The target is a bacterial 8-oxo-dGTP diphosphatase.

Target sequence: MKQIQVAAGIIEENNKVLICQRHQAGEMPLKWEFPGGKIEPKETGPECLQRELWEELSIQASVGRLVSHTRHVYERHGSVAIEVHLFFYQIENYIGEMENNVFEQIRWVSRRELIRYDFLEADLDVVGMLFNGHI

Starting minibinder sequence: MTLFELYNYVNKPIKGFSKKDKYAVKRLFSKLYREIQNNPLTFEQFEALLEEEMAGDERIQGMSPETQKTVRELMREVYRIIREEGFKPNQ

Predicted complex (target, then binder):
Amino acid sequence: MKQIQVAAGIIEENNKVLICQRHQAGEMPLKWEFPGGKIEPKETGPECLQRELWEELSIQASVGRLVSHTRHVYERHGSVAIEVHLFFYQIENYIGEMENNVFEQIRWVSRRELIRYDFLEADLDVVGMLFNGHI
Amino acid sequence: MTLFELYNYVNKPIKGFSKKDKYAVKRLFSKLYREIQNNPLTFEQFEALLEEEMAGDERIQGMSPETQKTVRELMREVYRIIREEGFKPNQ
């Protein structure tokens, strides 16, 4: 089974969390997710997240504690199953003016509003934790 | 100098690029920055890596030859700054 490690960021300001919609032209189009990406060789989760947030949103983030580590298995027709390990970090703060460089759209939503959005299956546990106040 | 500080130091030639073109360049820049940091590449090895990465990126391949030349020169400047001027990245 092929393994992939992903870092994702929880950015919360004024009781709202940043969520991002995947581009229409790609895998799992128009699904919602927390921003981040695949951890590269010799890269830590925090380093990856700093890089990805800069690439995707033009911000320089201070990455805080790991708040969740989840595992999700994707099975594709005719393909080897892929096990994705998602490492969710709290973002302590950031500098720079946030820009959407890659997503279909980005939104600031309250924790209660999260359940209204069609998230990637892999993100649903974290959505639940945020909704319930567990993290 | 951090990844962000180095990019801001060298990015003048591409400031007029579209958002999508800038995103492709930022991804190329991030990749090369890490490769140079993690491996003691000669200039010849760096040039081979640069060409391989550019050839593998559809957005960059769609740029005009002049625009691709601008991107190449920017990445060569990145190599020179890191390897010849003693740049040390922050954590």

Every structure and binding outcome described here is a computational prediction, not a measurement.

## Candidate 1: Tyr23 to Arg

Changing the binder's Tyr23 to Arg is predicted to make it bind far worse than the starting design, our first incumbent. Tyr23, on helix 2, rests against the target's Glu55 and Val102, whereas the Arg variant cannot be placed reliably. A positive charge near Glu55 looks attractive, but it probably cannot replace the ring's broad packing surface.

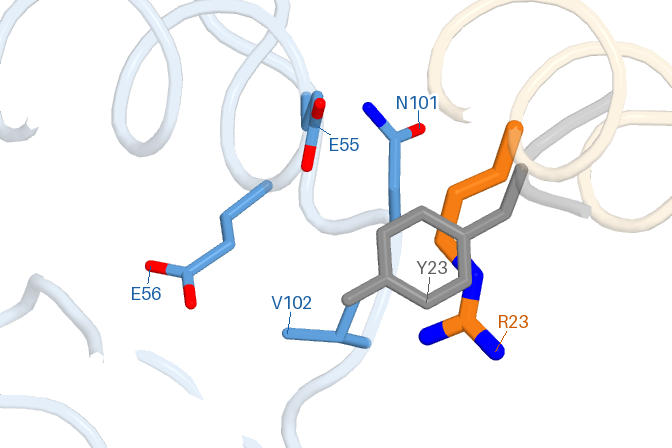
Binder Tyr23 (gray) to Arg (orange), with target Glu55, Glu56, Asn101 and Val102 in blue. These views use one predicted model apiece and draw its polar contacts as dashes; only those that persist from model to model count as bonds in the text.

## Candidate 2: Tyr23 to Lys

Under the Tyr23 to Lys variant, interaction with the target is expected to be strongly disfavoured. Again no dependable binding mode emerges. Both flexible cations fail here, which suggests that the target's Glu55 and Val102 are better served by a ring than by a charge. Tyr23 stays.

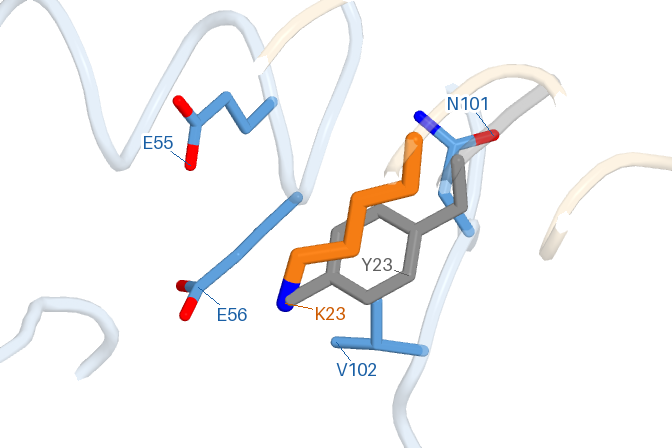
Tyr23 to Lys, beside target Glu55, Glu56, Asn101 and Val102.

## Candidate 3: Arg34 to Asn

With Arg34 to Asn in place, predicted binding falls. Arg34, further along binder helix 2, forms a salt bridge with target Glu43. The shorter, neutral Asn only grazes the target's Glu43 and Arg51, so it seems to give up the bridge for little in return. The incumbent stands.

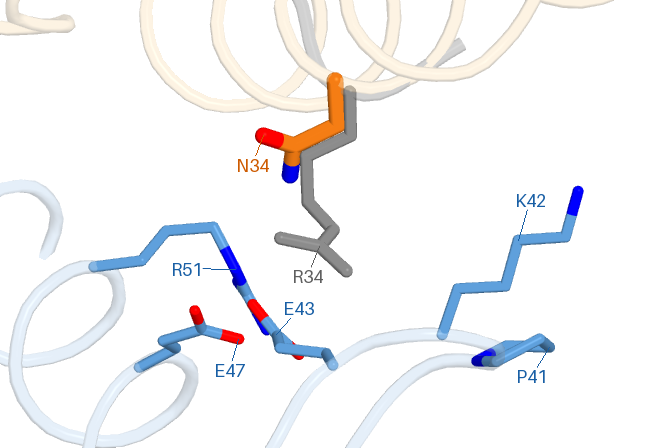
Arg34 to Asn, with target Lys42, Glu43, Glu47 and Arg51.

## Candidate 4: Positions 27, 29 and 34

For Arg27 to Ala, Phe29 to Arg and Arg34 to Trp together, computed affinity is greatly diminished versus the incumbent. The original binder residues meet target Glu55, Trp54 and Glu43, respectively, and the variant has no trustworthy placement. Replacing an aromatic partner of Trp54 with a charge is a plausible cost, but the blame cannot be divided among the changes.

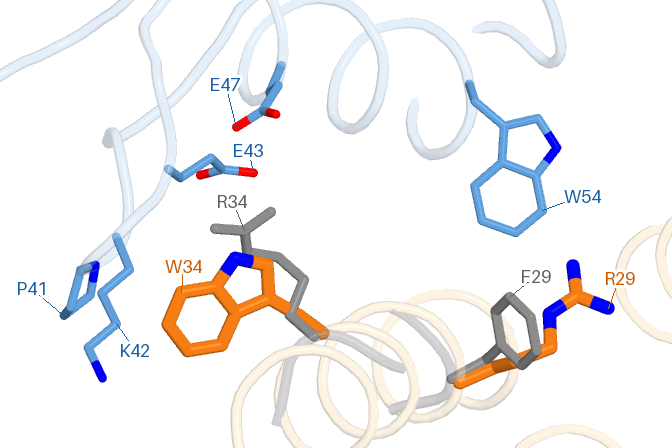
Arg34 to Trp and Phe29 to Arg, overlaid on the incumbent's pose near target Glu43, Glu47 and Trp54.

## Candidate 5: Lys26 to Glu

Lys26 to Glu makes the design bind far worse in the prediction. From helix 2, binder Lys26 lies along target Trp54 and Glu55 and hydrogen-bonds to the Trp54 backbone. With Glu, the complex becomes uncertain. A carboxylate cannot donate that hydrogen bond, and it may also be repelled by Glu55.

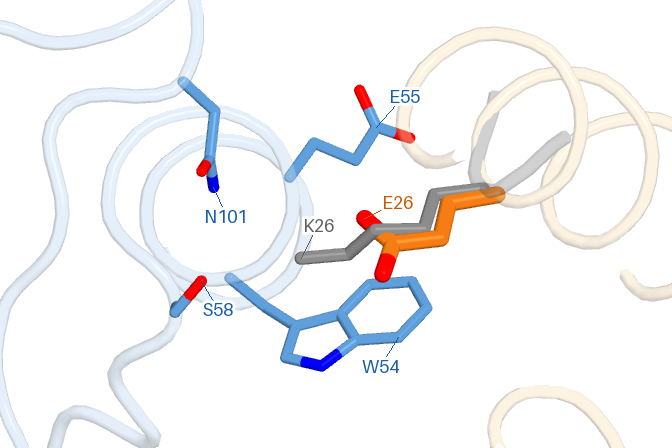
Lys26 to Glu, overlaid on the incumbent's pose with target Trp54, Glu55, Ser58 and Asn101.

## Candidate 6: Lys26 to Gln

Under Lys26 to Gln, the modelled interaction is also heavily disfavoured. No convincing arrangement replaces the Lys contacts with target Trp54 and Glu55. Since Gln is neutral, repulsion alone cannot explain both results. The site probably depends on Lys's reach, its charged amine or both, and Lys26 is kept.

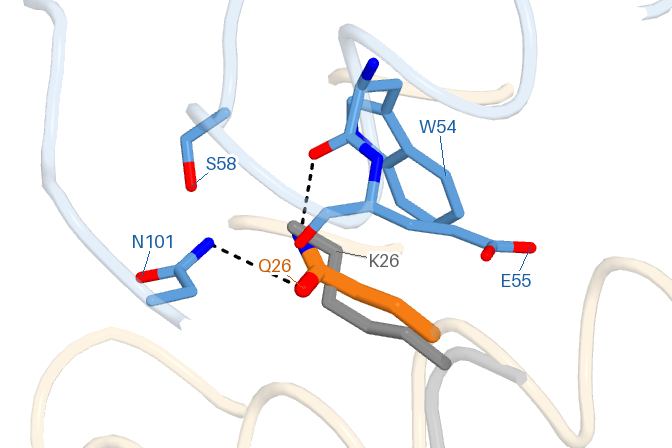
Lys26 to Gln, beside target Trp54, Glu55, Ser58 and Asn101.

## Candidate 7: Ser30 to Tyr

With Ser30 to Tyr in place, predicted binding falls sharply. The small Ser on binder helix 2 fits against target Arg51 and hydrogen-bonds to Glu55, while the Tyr variant finds no clear docking position. Tyr also has a hydroxyl, but carries it much further out, on a ring that likely crowds this spot.

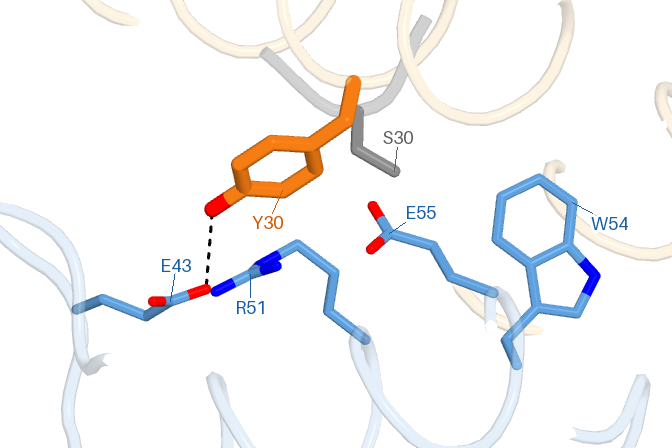
Ser30 to Tyr, with target Glu43, Arg51, Trp54 and Glu55.

## Candidate 8: Arg34 to Leu

For Arg34 to Leu, computed affinity is improved over the incumbent. The salt bridge to target Glu43 gives way to packing against Glu40 and Glu43, whose side chains offer nonpolar carbons as well as charge.

Contacts also shift on binder helix 1. Leu3 and Phe4 leave target Trp54, Val10 settles against it, Asn11 hydrogen-bonds to it, and Tyr7 reaches target Gln60. Asn and Leu both sacrifice the bridge, so the gain plausibly comes from Leu's packing and this rearrangement. This is the new incumbent.

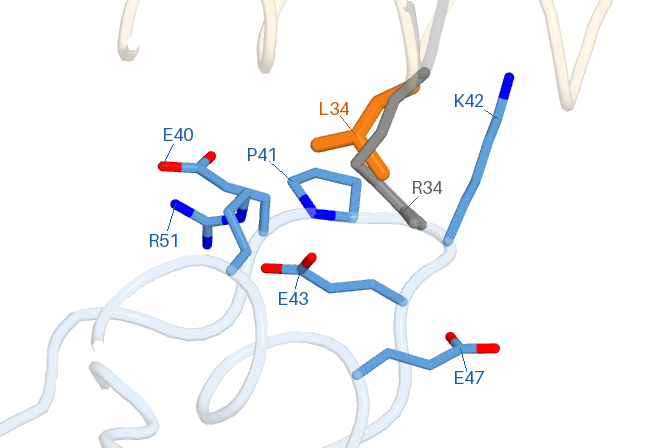
Arg34 to Leu, with target Glu40, Pro41, Glu43 and Arg51.

## Candidate 9: Tyr7 to Arg

Tyr7 to Arg is predicted to make the design bind better. On helix 1, Arg keeps Tyr's contacts with target Trp54 and Gln60, and its guanidinium group is a chemically suitable neighbour for an indole ring.

Elsewhere, binder Asn8 gains a hydrogen bond to Gln60, Asn11 nestles against Trp54 and Arg27 against target Glu55, while Leu34 loses touch with target Glu43. The benefit may therefore be spread across the interface. Arg7 is carried forward with Leu34.

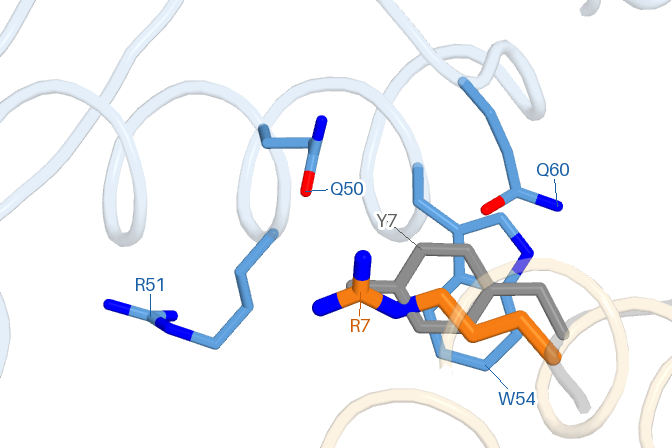
Tyr7 to Arg, beside target Gln50, Arg51, Trp54 and Gln60.

## Candidate 10: Arg7 to Glu

Under Arg7 to Glu, interaction is expected to be strongly disfavoured. Arg7 spans target Trp54 and Gln60, but the Glu variant yields no reliable complex. As both Tyr and Arg are accommodated, the position seems to suit a large side chain with a flat group, and a shorter acid offers little to the Trp ring. Arg7 stays.

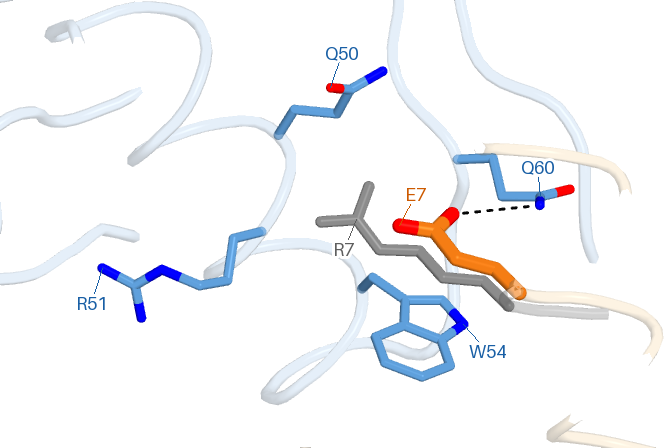
Arg7 to Glu, beside target Gln50, Arg51, Trp54 and Gln60.

## Candidate 11: Positions 11, 19 and 34

With Asn11 to Gln, Lys19 to Pro and Leu34 to Arg in place, predicted binding rises. Binder Gln11 preserves the hydrogen bond to target Trp54, though not Asn's packing. Early in helix 2, where proline is generally easiest to accommodate, Pro19 sits against target Asn101, whereas Lys only brushed Asn100 and Asn101.

Arg34 contacts target Glu40, as Leu did, without recovering its original salt bridge, and it lies near the like-charged target Arg51. Binder Asn38 also loses contact with target Lys42. The Pro19 contact could outweigh these apparent costs, but no candidate isolates it. All three changes enter the incumbent.

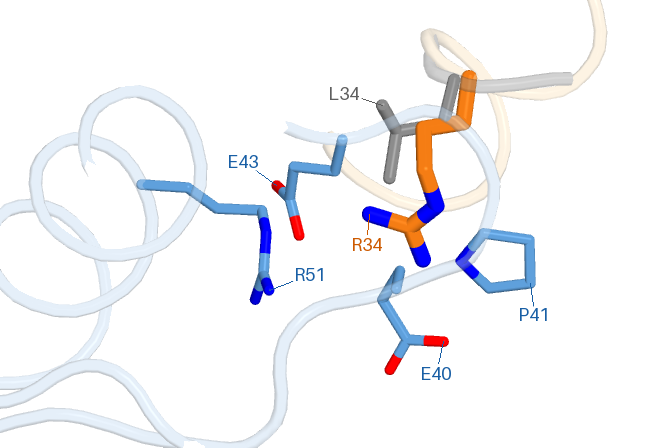
Leu34 to Arg, with target Glu40, Pro41, Glu43 and Arg51.

## Candidate 12: Positions 3, 11 and 26

For Leu3 to Phe, Gln11 to Leu and Lys26 to Arg, computed affinity is greatly diminished. In the incumbent, Leu3 hardly reaches target Gln60, Gln11 hydrogen-bonds to Trp54, and Lys26 bonds to both the Trp54 backbone and target Ser58. The variant cannot be docked with confidence. Leu lacks Gln's polar group, and Arg may fit poorly where Lys's compact amine sits, but neither change is tested alone.

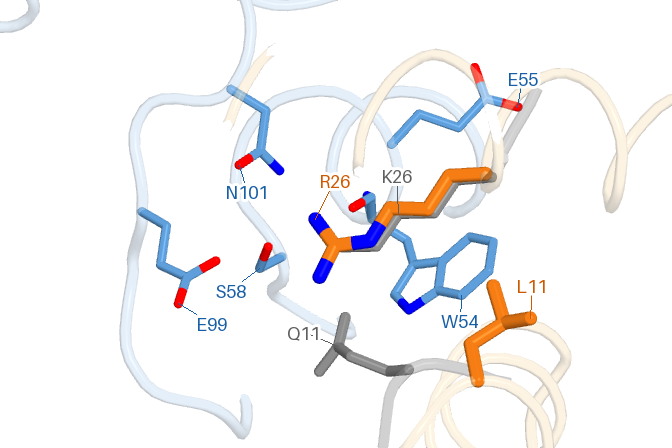
Lys26 to Arg and Gln11 to Leu, overlaid on the incumbent's pose with target Trp54, Glu55 and Ser58.

## Candidate 13: Positions 4, 7 and 30

Phe4 to Met, Arg7 to Tyr and Ser30 to Arg are predicted to make the design bind far worse. Met4 keeps Phe's contacts with target Gln60 but trades Ile95 for Gln50. Tyr7 keeps target Trp54 but trades Gln60 for Arg51. Arg30 replaces Ser's hydrogen bond with salt bridges to target Glu40 and Glu55, while pressing a positive charge close to Arg51.

Binder Gln11 also gains contact with target Ser58 and Arg34 bridges to Glu40, while Tyr23 loses target Glu56. The contacts do not readily explain so large a drop, though charge crowding and undoing Arg7 may contribute. New salt bridges are no guarantee of a better design.

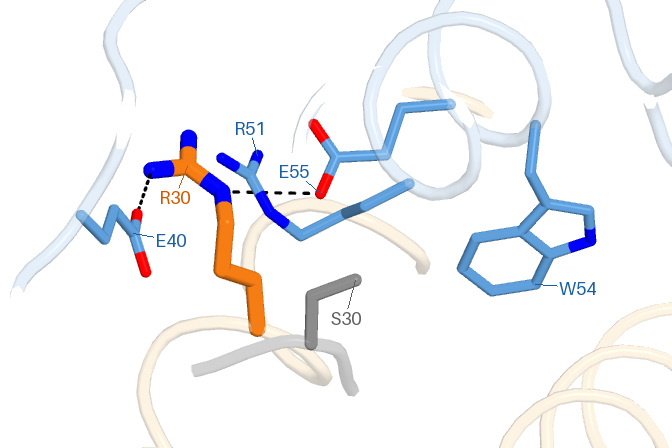
Ser30 to Arg, with target Glu40, Arg51, Trp54 and Glu55.

## Candidate 14: Ser30 to Pro

Under Ser30 to Pro, the modelled interaction is disfavoured. Pro still touches target Arg51, and binder Tyr23 gains contact with target Asn101, but the hydrogen bond to Glu55 disappears. That loss, perhaps with strain from a mid-helix proline, is the likely cost. Ser30 stays.

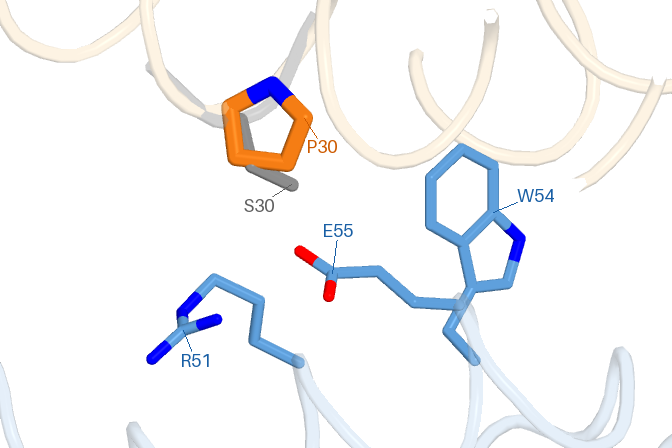
Ser30 to Pro, beside target Arg51, Trp54 and Glu55.

## Candidate 15: Phe4 to Tyr

With Phe4 to Tyr in place, predicted binding stays roughly level. Either ring on helix 1 lies against target Gln60 and Ile95, and the backbone hydrogen bond with Gln60 persists. The extra hydroxyl appears to add nothing, so the incumbent keeps Phe4.

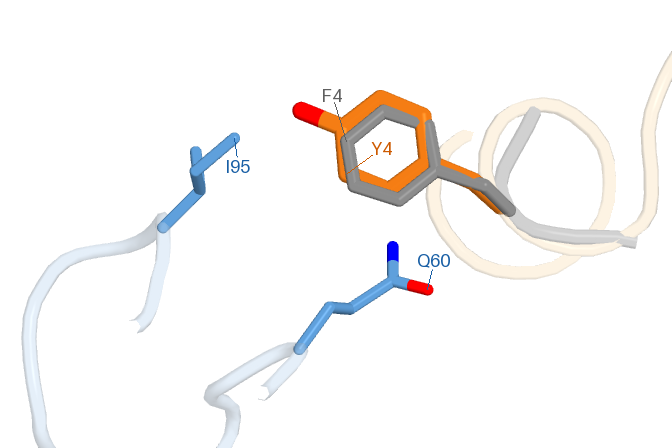
Phe4 to Tyr, beside target Gln60 and Ile95.

## Candidate 16: Arg27 to Lys

For Arg27 to Lys, computed affinity is essentially retained. Both side chains lean from helix 2 onto target Glu55, as one might expect of two long cations. With no clear gain, Arg27 remains.

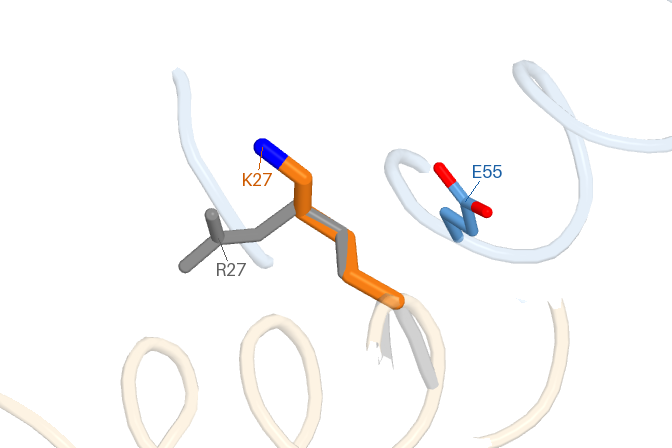
Arg27 to Lys, beside target Glu55.

## Candidate 17: Arg27 to Tyr

Arg27 to Tyr is predicted to make little difference to binding. Tyr removes the charge and only skims target Glu55, which suggests that Arg's contact there contributes little. The incumbent is unchanged.

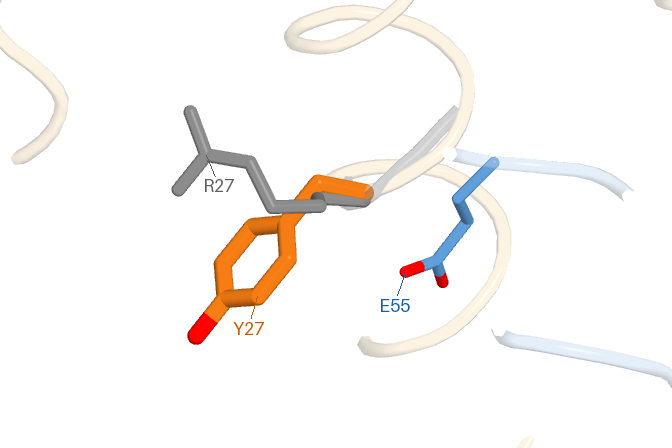
Arg27 to Tyr, beside target Glu55.

## Candidate 18: Positions 26, 30 and 34

Under Lys26 to Tyr, Ser30 to Ala and Arg34 to Lys, interaction is expected to be strongly disfavoured. No credible bound arrangement emerges. The changes remove the amine that bonds to target Trp54 and Ser58 and the hydroxyl that bonds to Glu55, and shorten the cation beside Glu40. Earlier single changes make binder positions 26 and 30 the likelier causes, although this candidate cannot separate them.

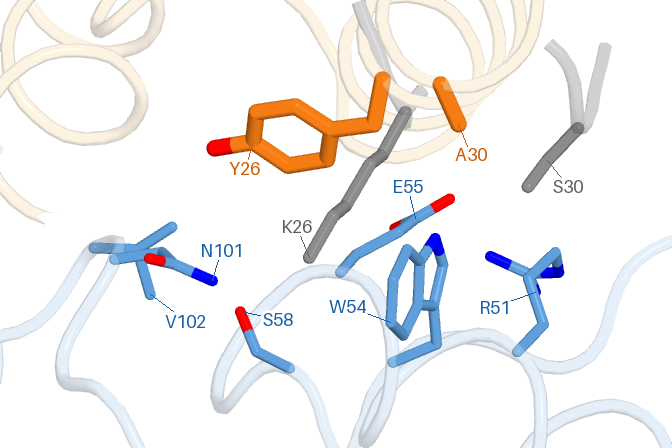
Lys26 to Tyr and Ser30 to Ala, with target Arg51, Trp54, Glu55 and Ser58.

## What the predictions favour

The best design is candidate 11, which is predicted to bind far better than the start. It carries Tyr7 to Arg, Asn11 to Gln and Lys19 to Pro, with position 34 back at Arg after a spell as Leu.

Final sequence: MTLFELRNYVQKPIKGFSPKDKYAVKRLFSKLYREIQNNPLTFEQFEALLEEEMAGDERIQGMSPETQKTVRELMREVYRIIREEGFKPNQ

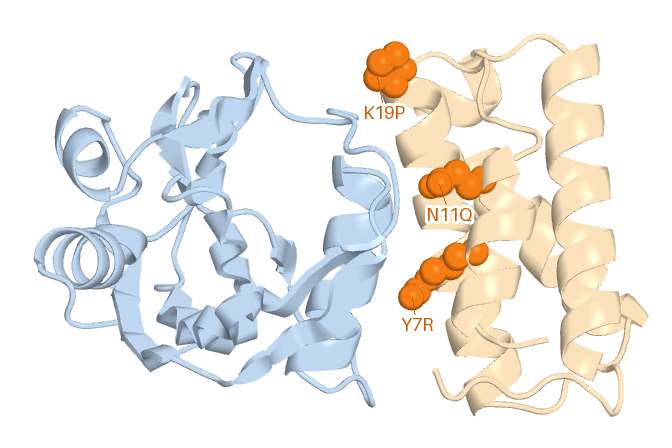
The final complex, with the target pale blue, the binder pale orange and side chains that differ from the start as orange spheres.

The predictions favour a binder that surrounds target Trp54 from both helices, here with Arg7, Val10, Gln11, Lys26 and Phe29. Single changes give the clearest support to Arg at binder position 7, an aromatic Tyr at 23 against target Glu55, Glu56 and Val102, Lys at 26 bonding to the Trp54 backbone and Ser58, and a small hydrogen-bonding Ser at 30 facing Glu55.

Around that core, the model has binder Phe4 and Asn8 engaging target Gln60, Pro19 against Asn101, and Lys22 in a salt bridge with Glu99. Position 4 accepts Phe or Tyr, and position 27 accepts Arg, Lys or Tyr. Position 34 appears to need enough reach to pack near target Glu40 or Glu43, with or without a charge.

The predictions argue against acids at binder positions 7 and 26, Gln at 26, flexible cations at 23, bulk or proline at 30, and Asn at 34. Although this target surface is rich in glutamates, positive charge seems to help only where the side chain's shape also fits.